The target was a YdeI/OmpD-associated family protein from Myxococcota, possibly a single domain of it. The site was a mostly helical surface rich in charged side chains, and the binder was an antibody Fv.

Target sequence: MPGHVRAALDKRDLLEAFRARPRYQQDDYLKWLALAVGEAAKKARLAQFLDELAAGDKFKGEPWSPPPPVARATSPDAG

Starting design: VH: QVQLQESGPGLVAPSQSLSITCTVSGFSLTDASVNWVRQPPGKGLEWLGMISSSGSANYNSALKSRLSISKDNSKSQVFLKMNSLHTDDTARYYCARSYAGMFIYWGQGTTVTVSS VL: DIVLTQSPASLSASVGETVTITCRASGNAKKSLAWYQQKQGKSPQLLVYYTSKLADGVPSRFSGSGSGTQYSLKINSLQPDDFGSYYCQHNYYGITTFGGGTKLEIK

All structures here were computed, and calculation rather than measurement decided whether a change strengthened, weakened or maintained binding. Binder residues are marked HC (heavy chain) or LC (light chain) and numbered sequentially along each chain, without an antibody numbering scheme.

In the starting model, HC S52, S54 and S56 in CDR-H2 hydrogen-bonded to target D10. HC S33, HC S98 and the CDR-H3 backbone did the same for target D13, while HC R97 formed a salt bridge with target E16. The LC lay against target R12, D51, A54 and A55.

Step 1 made three HC changes: S to V at position 52, Y to R at position 99 and I to T at position 104. The calculation strongly disfavored them. HC S52 had hydrogen-bonded to target D10, which valine's side chain cannot do. In CDR-H3, HC Y99 had covered target E16, A17 and A20, and HC I104 had touched target A71. The variant could not be placed reliably, so lost bonding and packing are only a plausible explanation.

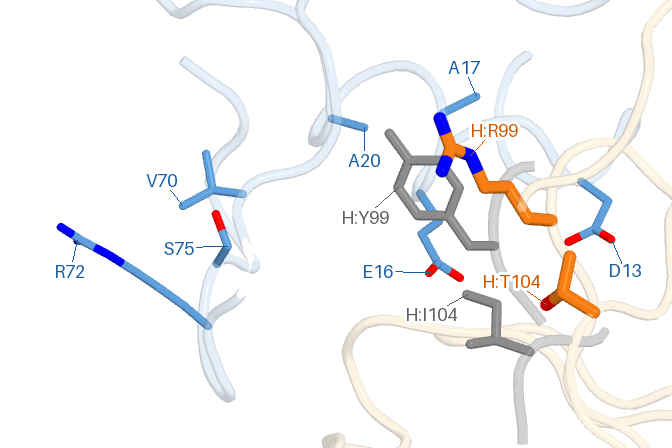
HC Y to R at position 99 and I to T at position 104 near target E16, A17 and V70, with old side chains gray, new ones orange and target residues blue. Each close-up shows one of several predicted models, with close polar atoms joined by dashes; the discussion ignores those that don't recur across predictions.

Step 2, again from the start, combined HC S to N at position 52, HC Y to W at position 99 and LC G to N at position 94. This was disfavored. HC N52 only grazed target D10, and HC W99 kept target E16 and A17 but missed A20. LC N94 in CDR-L3 bonded to the backbone of target D10 and K11. The binder shifted, gaining salt bridges to target R19 and D57 but losing the one to D51, along with HC M50's packing against target D13. The losses apparently outweighed the gains.

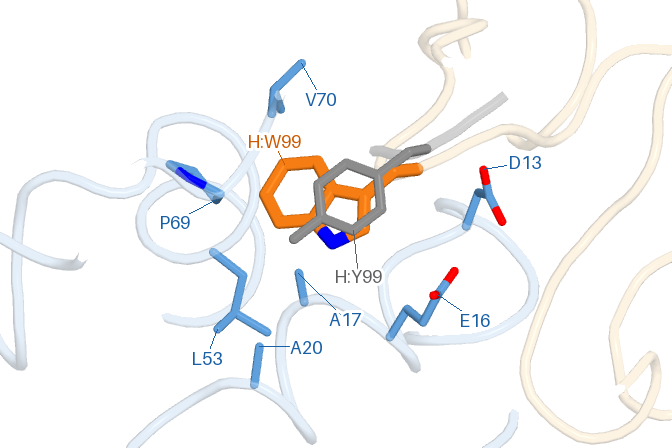
HC Y to W at position 99, with target E16, A17 and A20.

Step 3 tried HC S to N at position 33, LC Y to T at position 49 and LC Y to Q at position 50, a set the calculation strongly disfavored. HC S33 in CDR-H1 had bonded to target D13. Framework residue LC Y49 had rested on target V70, and LC Y50 in CDR-L2 on target A54, A55 and G56. No dependable pose emerged, but smaller polar side chains probably replaced those broad rings poorly.

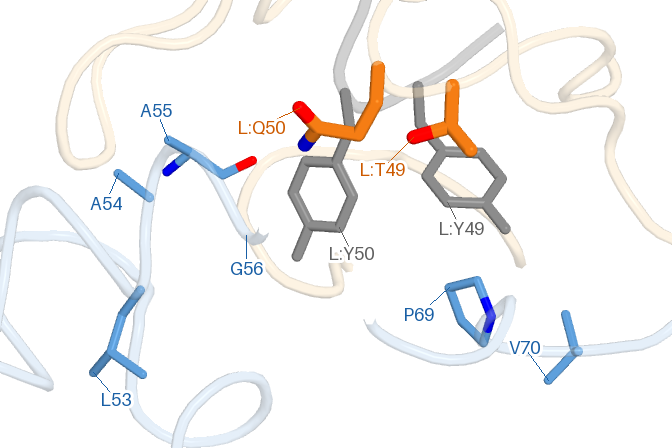
LC Y to T at position 49 and Y to Q at position 50, with target A54, A55 and V70.

In step 4 came HC S to K at position 33, HC S to G at position 54 and LC Y to L at position 93. They were strongly disfavored, and the binder's placement was uncertain. The changes removed hydroxyls that had bonded to target D13 and D10, and a ring that had lain against target R12. Lysine complements aspartate in charge, but may have been too long for a serine's space.

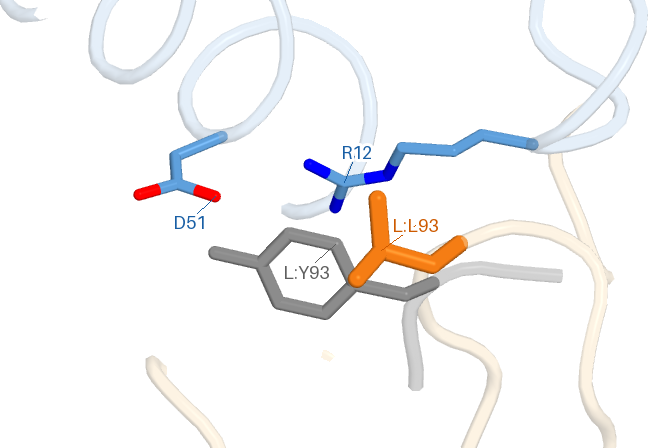
LC Y to L at position 93, overlaid on the earlier pose beside target R12 and D51.

Step 5 brought together HC Y to E at position 105, LC Y to W at position 93 and LC G to R at position 94. The result was strongly disfavored. HC Y105 had made no steady contact, and LC G94 had skimmed target K11 and R12. An arginine beside those positive residues could have been repelled, though there was no trustworthy pose to check.

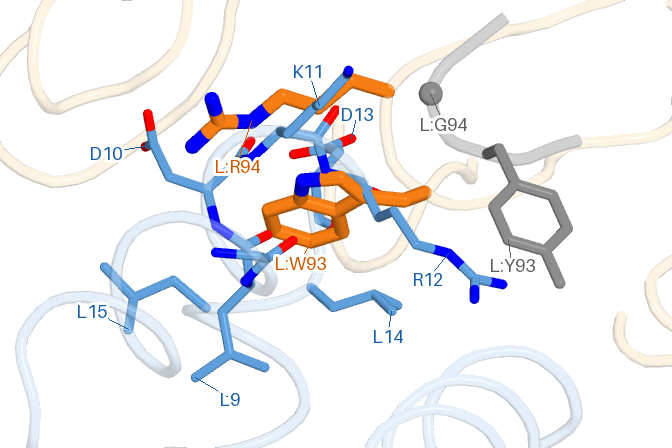
LC Y to W at position 93 and G to R at position 94, overlaid on the earlier pose near target K11 and R12.

Step 6 changed HC Y to T at position 99, HC G to K at position 101 and LC G to R at position 94. The calculation strongly disfavored this and settled on no clear arrangement. Threonine offers much less surface than the tyrosine that had covered target E16, A17 and A20. HC G101 had bonded to target D13 through its backbone, a close approach that a long side chain might obstruct.

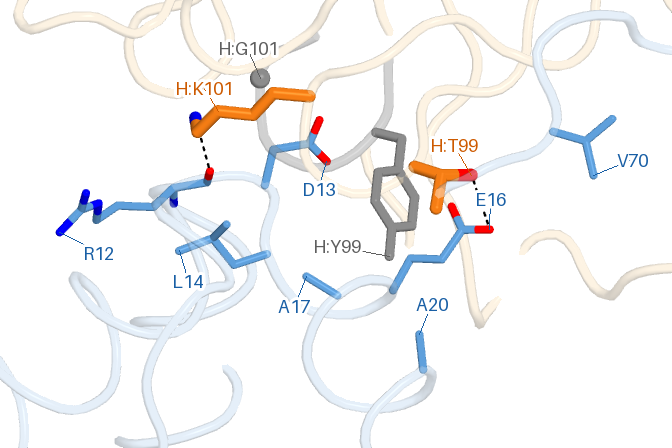
HC Y to T at position 99 and G to K at position 101, with target D13, E16 and A17.

For step 7, the changes were HC S to H at position 54, HC Y to M at position 105 and LC K to D at position 53. They were strongly disfavored, leaving the start as the running best. HC S54 had bonded to target D10, and LC K53 to target S65. The new contacts could not be resolved, but an aspartate at LC 53 may have been repelled by nearby target D57.

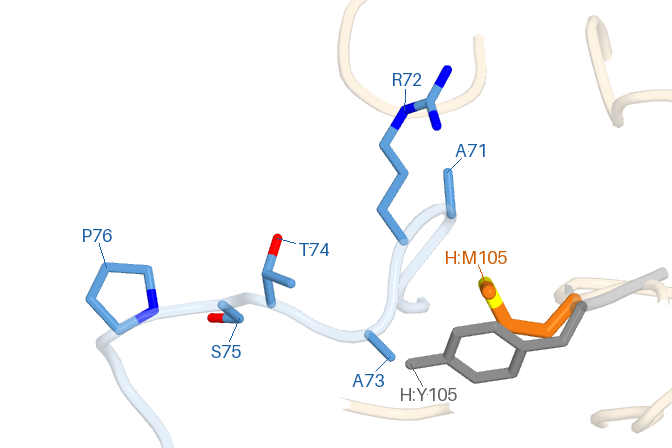
HC Y to M at position 105, with target A71 through P76.

Step 8 introduced HC D to S at position 31, LC S to F at position 32 and LC K to R at position 53. The calculation favored them, and this became the running best. In a shifted pose, LC F32 in CDR-L1 lay across target A54 and A55, replacing serine's bond to the A54 backbone. Alanines leave room for a ring to approach a helix closely. LC R53 in CDR-L2 exchanged lysine's bond to target S65 for a salt bridge with D57 and a bond to the A55 backbone. HC 31 stayed marginal, so the LC changes looked the likelier contributors, though neither was isolated.

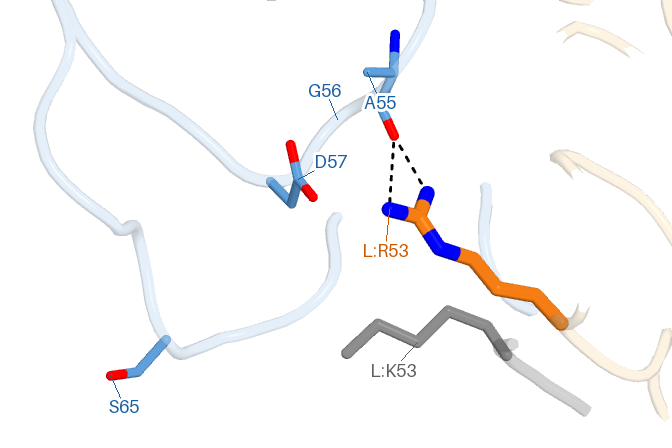
LC K to R at position 53, with target A55, G56, D57 and S65.

Step 9 altered CDR-H2 of that design, with HC S to Y at position 52, S to H at position 53 and S to Q at position 56. This was strongly disfavored. HC S52 and S53 had both bonded to target D10, while HC S56 only brushed it. Larger side chains may have crowded the aspartate, although no reliable complex was obtained.

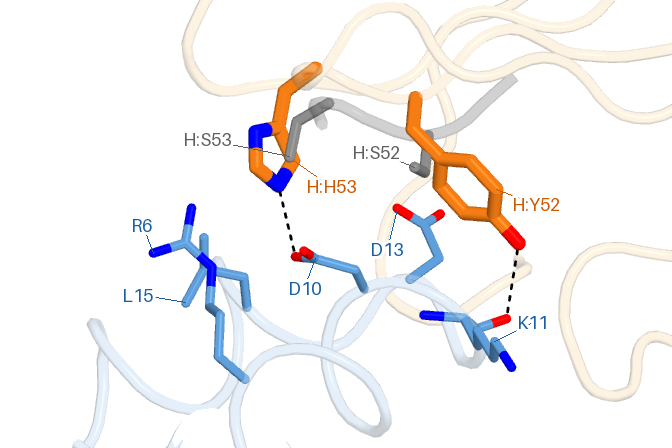
HC S to Y at position 52 and S to H at position 53, with target R6, D10 and L15.

Step 10 used HC S to D at position 98, HC G to T at position 101 and LC R to I at position 53. The calculation strongly disfavored the variant and left its pose uncertain. HC S98 and G101 had both bonded to target D13, so the new aspartate probably put acid beside acid. Isoleucine also could not maintain arginine's salt bridge with target D57.

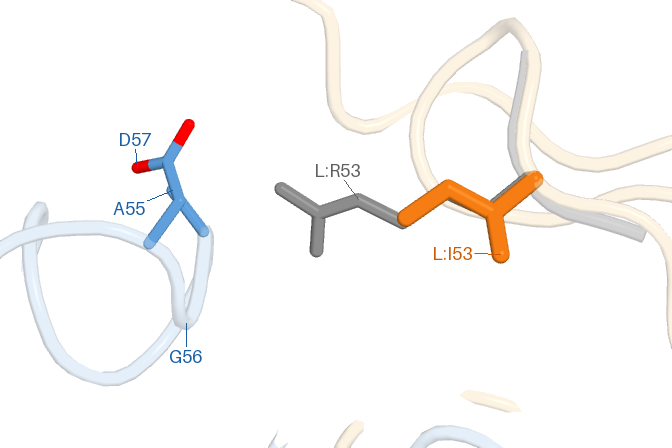
LC R to I at position 53, overlaid on the earlier pose with target A55, G56 and D57.

Step 11 made three LC changes: K to E at position 31, Y to D at position 93 and I to M at position 95. They were favored by the calculation and carried forward. Where tyrosine had leaned on target R12, LC D93 formed a salt bridge with target K11, a sensible match for this basic patch. Neither LC 31 nor LC 95 made steady contact before or after. Elsewhere, LC F32 extended onto target D51, and HC S52 lost its bond to target D10. The new charge pair may have helped, but was not tested alone.

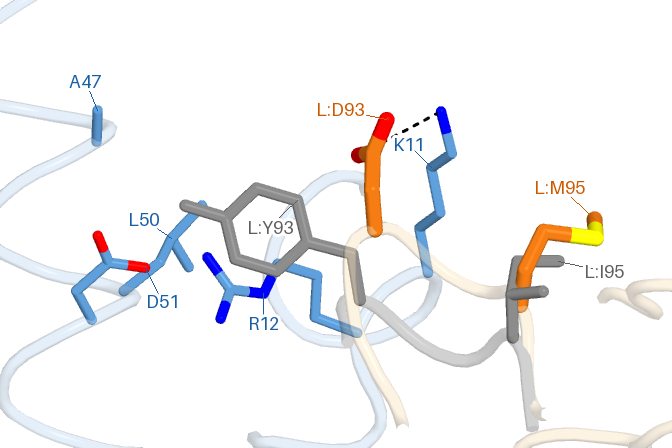
LC Y to D at position 93 and I to M at position 95, with target K11, R12 and D51.

In step 12, HC M to I at position 102, HC F to L at position 103 and LC F to V at position 32 were together strongly disfavored. Neither HC position held the target before or after. LC V32 hardly reached target A54 and A55, and LC R53 lost its grip on target A55 and D57. The ring may have supported that whole patch, though the HC changes could also have disturbed CDR-H3.

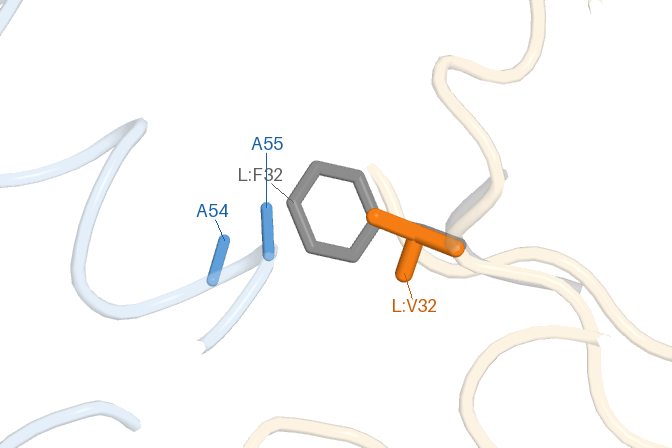
LC F to V at position 32 beside target A54 and A55, with the old binder overlaid on the new pose.

Step 13 tested LC F to A at position 32, Y to R at position 92 and G to I at position 94. The calculation disfavored the combination. LC A32 made no lasting contact. LC R92 replaced tyrosine's packing and hydrogen bond at target D51 with a salt bridge, but brought its positive charge close to target R12. LC I94 rested on target K11, and as the pose moved, LC K30 lost its bridge to target D51. Lost packing and charge repulsion were both plausible costs.

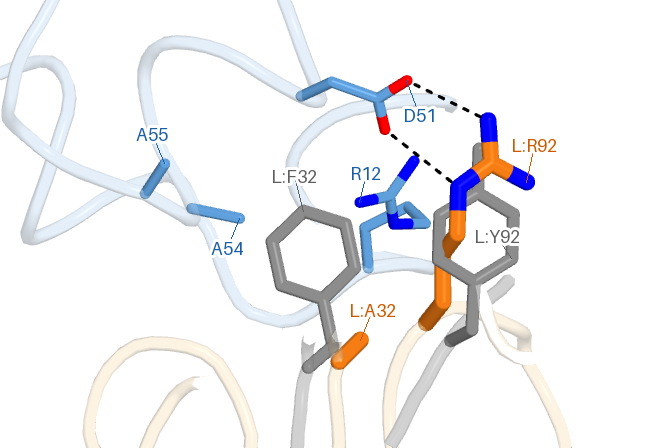
LC Y to R at position 92 and F to A at position 32, with target R12, D51, A54 and A55.

Step 14 combined HC A to T at position 57, HC M to I at position 102 and LC A to I at position 29. This was favored and became the running best. None of these CDR positions steadily touched the target in either form. Elsewhere, HC S52 regained its bond to target D10, HC S56 settled against D10, and LC N91 bonded to the backbone of target R12. Meanwhile HC N58 lost its bond to target K11, and HC A100 lost some of its bonding to target D13. The contacts do not clearly explain the gain, which may reflect adjusted loop shapes. HC I102 was evidently tolerable here, which casts more suspicion on its companions in step 12.

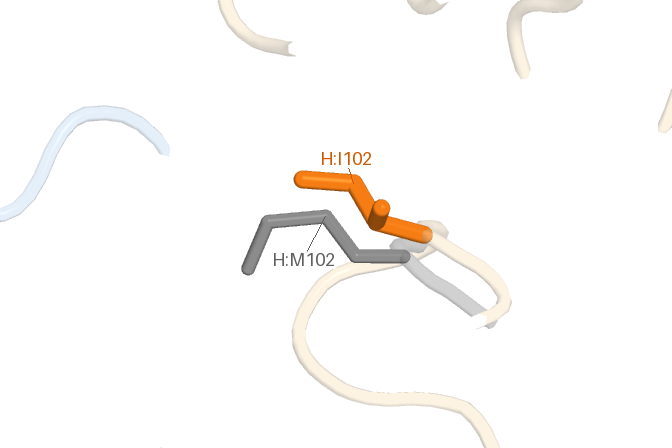
HC M to I at position 102, with no target residue near enough to be drawn.

Step 15 tried HC S to D at position 54, HC S to N at position 98 and LC G to S at position 94. The calculation strongly disfavored them. HC D54 reached target R6 for a salt bridge, but put a negative charge beside target D10, where serine had made a hydrogen bond. HC N98 did not keep the bond to target D13, and in the shifted pose HC S52 let go of D10. LC S94's packing against target K11 seemingly could not offset the disruption at both aspartates.

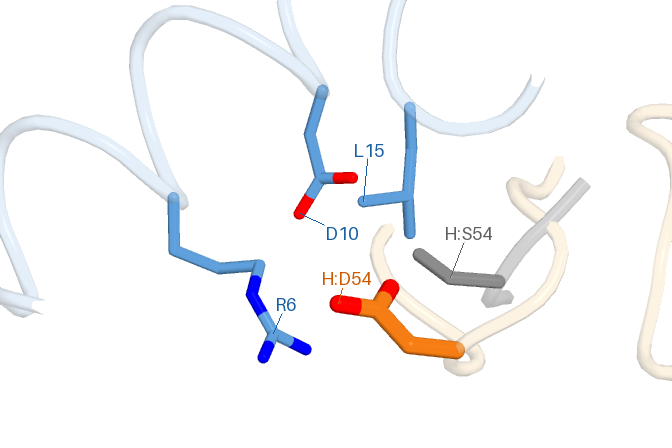
HC S to D at position 54, with target R6, D10 and L15.

Step 16 changed HC S to G at position 53, R to N at position 97 and Y to P at position 99, and was strongly disfavored. HC G53 bonded to target D10 through its backbone, but serine's bond to target R19 was gone. HC N97 lost the salt bridge to target E16, and HC P99 gave up the packing on E16 and A17. The binder moved and HC S98 released target D13, perhaps partly because proline reshaped CDR-H3.

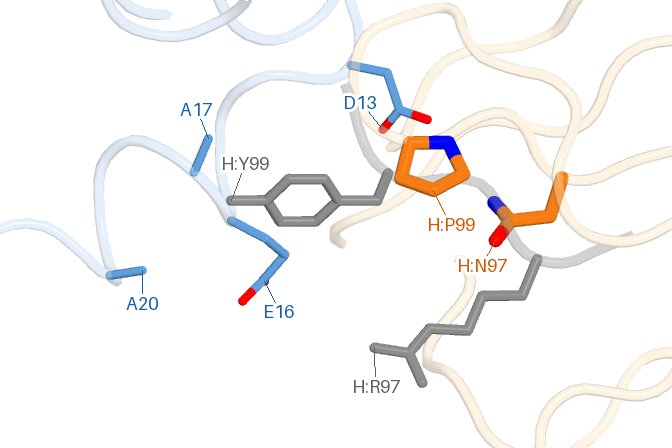
HC Y to P at position 99 and R to N at position 97, with target D13, E16 and A17.

Step 17 involved HC A to V at position 32, S to N at position 53 and G to S at position 101. These were disfavored by the calculation. HC V32 stayed at the fringe of target E16, and HC S101 preserved the backbone bond to target D13. HC N53 lay against target L15 instead of bonding to R19. That loss may have mattered, as may the broken bonds from HC S52 to target D10 and LC N91 to target R12.

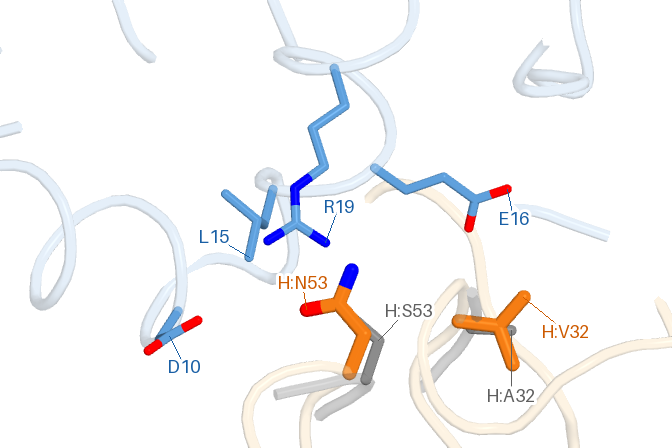
HC S to N at position 53 and A to V at position 32, with target D10, L15, E16 and R19.

The best design overall came from step 14, and the calculation strongly favored it over the start, with a confidently predicted interface. It carried HC S31, T57 and I102, together with LC I29, E31, F32, R53, D93 and M95.

Final design: VH: QVQLQESGPGLVAPSQSLSITCTVSGFSLTSASVNWVRQPPGKGLEWLGMISSSGSTNYNSALKSRLSISKDNSKSQVFLKMNSLHTDDTARYYCARSYAGIFIYWGQGTTVTVSS VL: DIVLTQSPASLSASVGETVTITCRASGNIKEFLAWYQQKQGKSPQLLVYYTSRLADGVPSRFSGSGSGTQYSLKINSLQPDDFGSYYCQHNYDGMTTFGGGTKLEIK

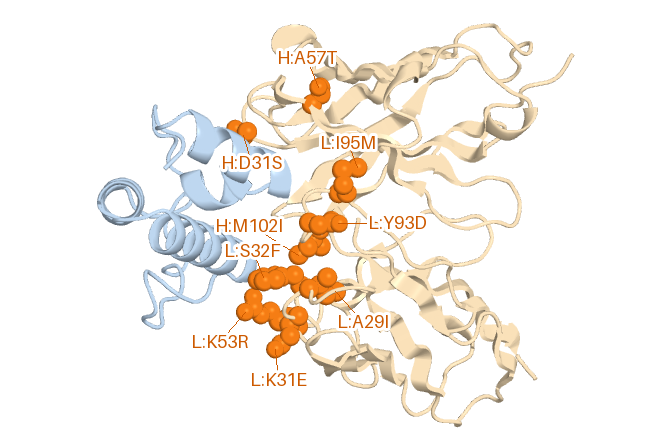
The whole final complex, with the target pale blue, the binder pale orange and side chains that differ from the start as orange spheres.

Because changes always came in groups, preferences at single positions remain inferences. On the HC, the predictions favored small, neutral hydrogen-bond donors around the target's aspartates: HC S52 and S54 for target D10, and HC S33, S98 and the backbone of A100 and G101 for target D13. They also favored keeping HC S53 for target R19, positive HC R97 for target E16, and aromatic HC Y99 over target E16 and A17.

On the LC, they favored aromatic rings at positions 32 and 50 over the target's A54 and A55 patch, and positive side chains at positions 30 and 53 for target D51 and D57. LC N91 and Y92 held target R12. An acid at LC 93 suited the basic patch, although its bridge to target K11 was not among the final model's main contacts. The predictions went against designs that put bulky or acidic side chains around target D10 and D13, added arginine beside target K11 and R12, or shrank the rings covering the target's alanines.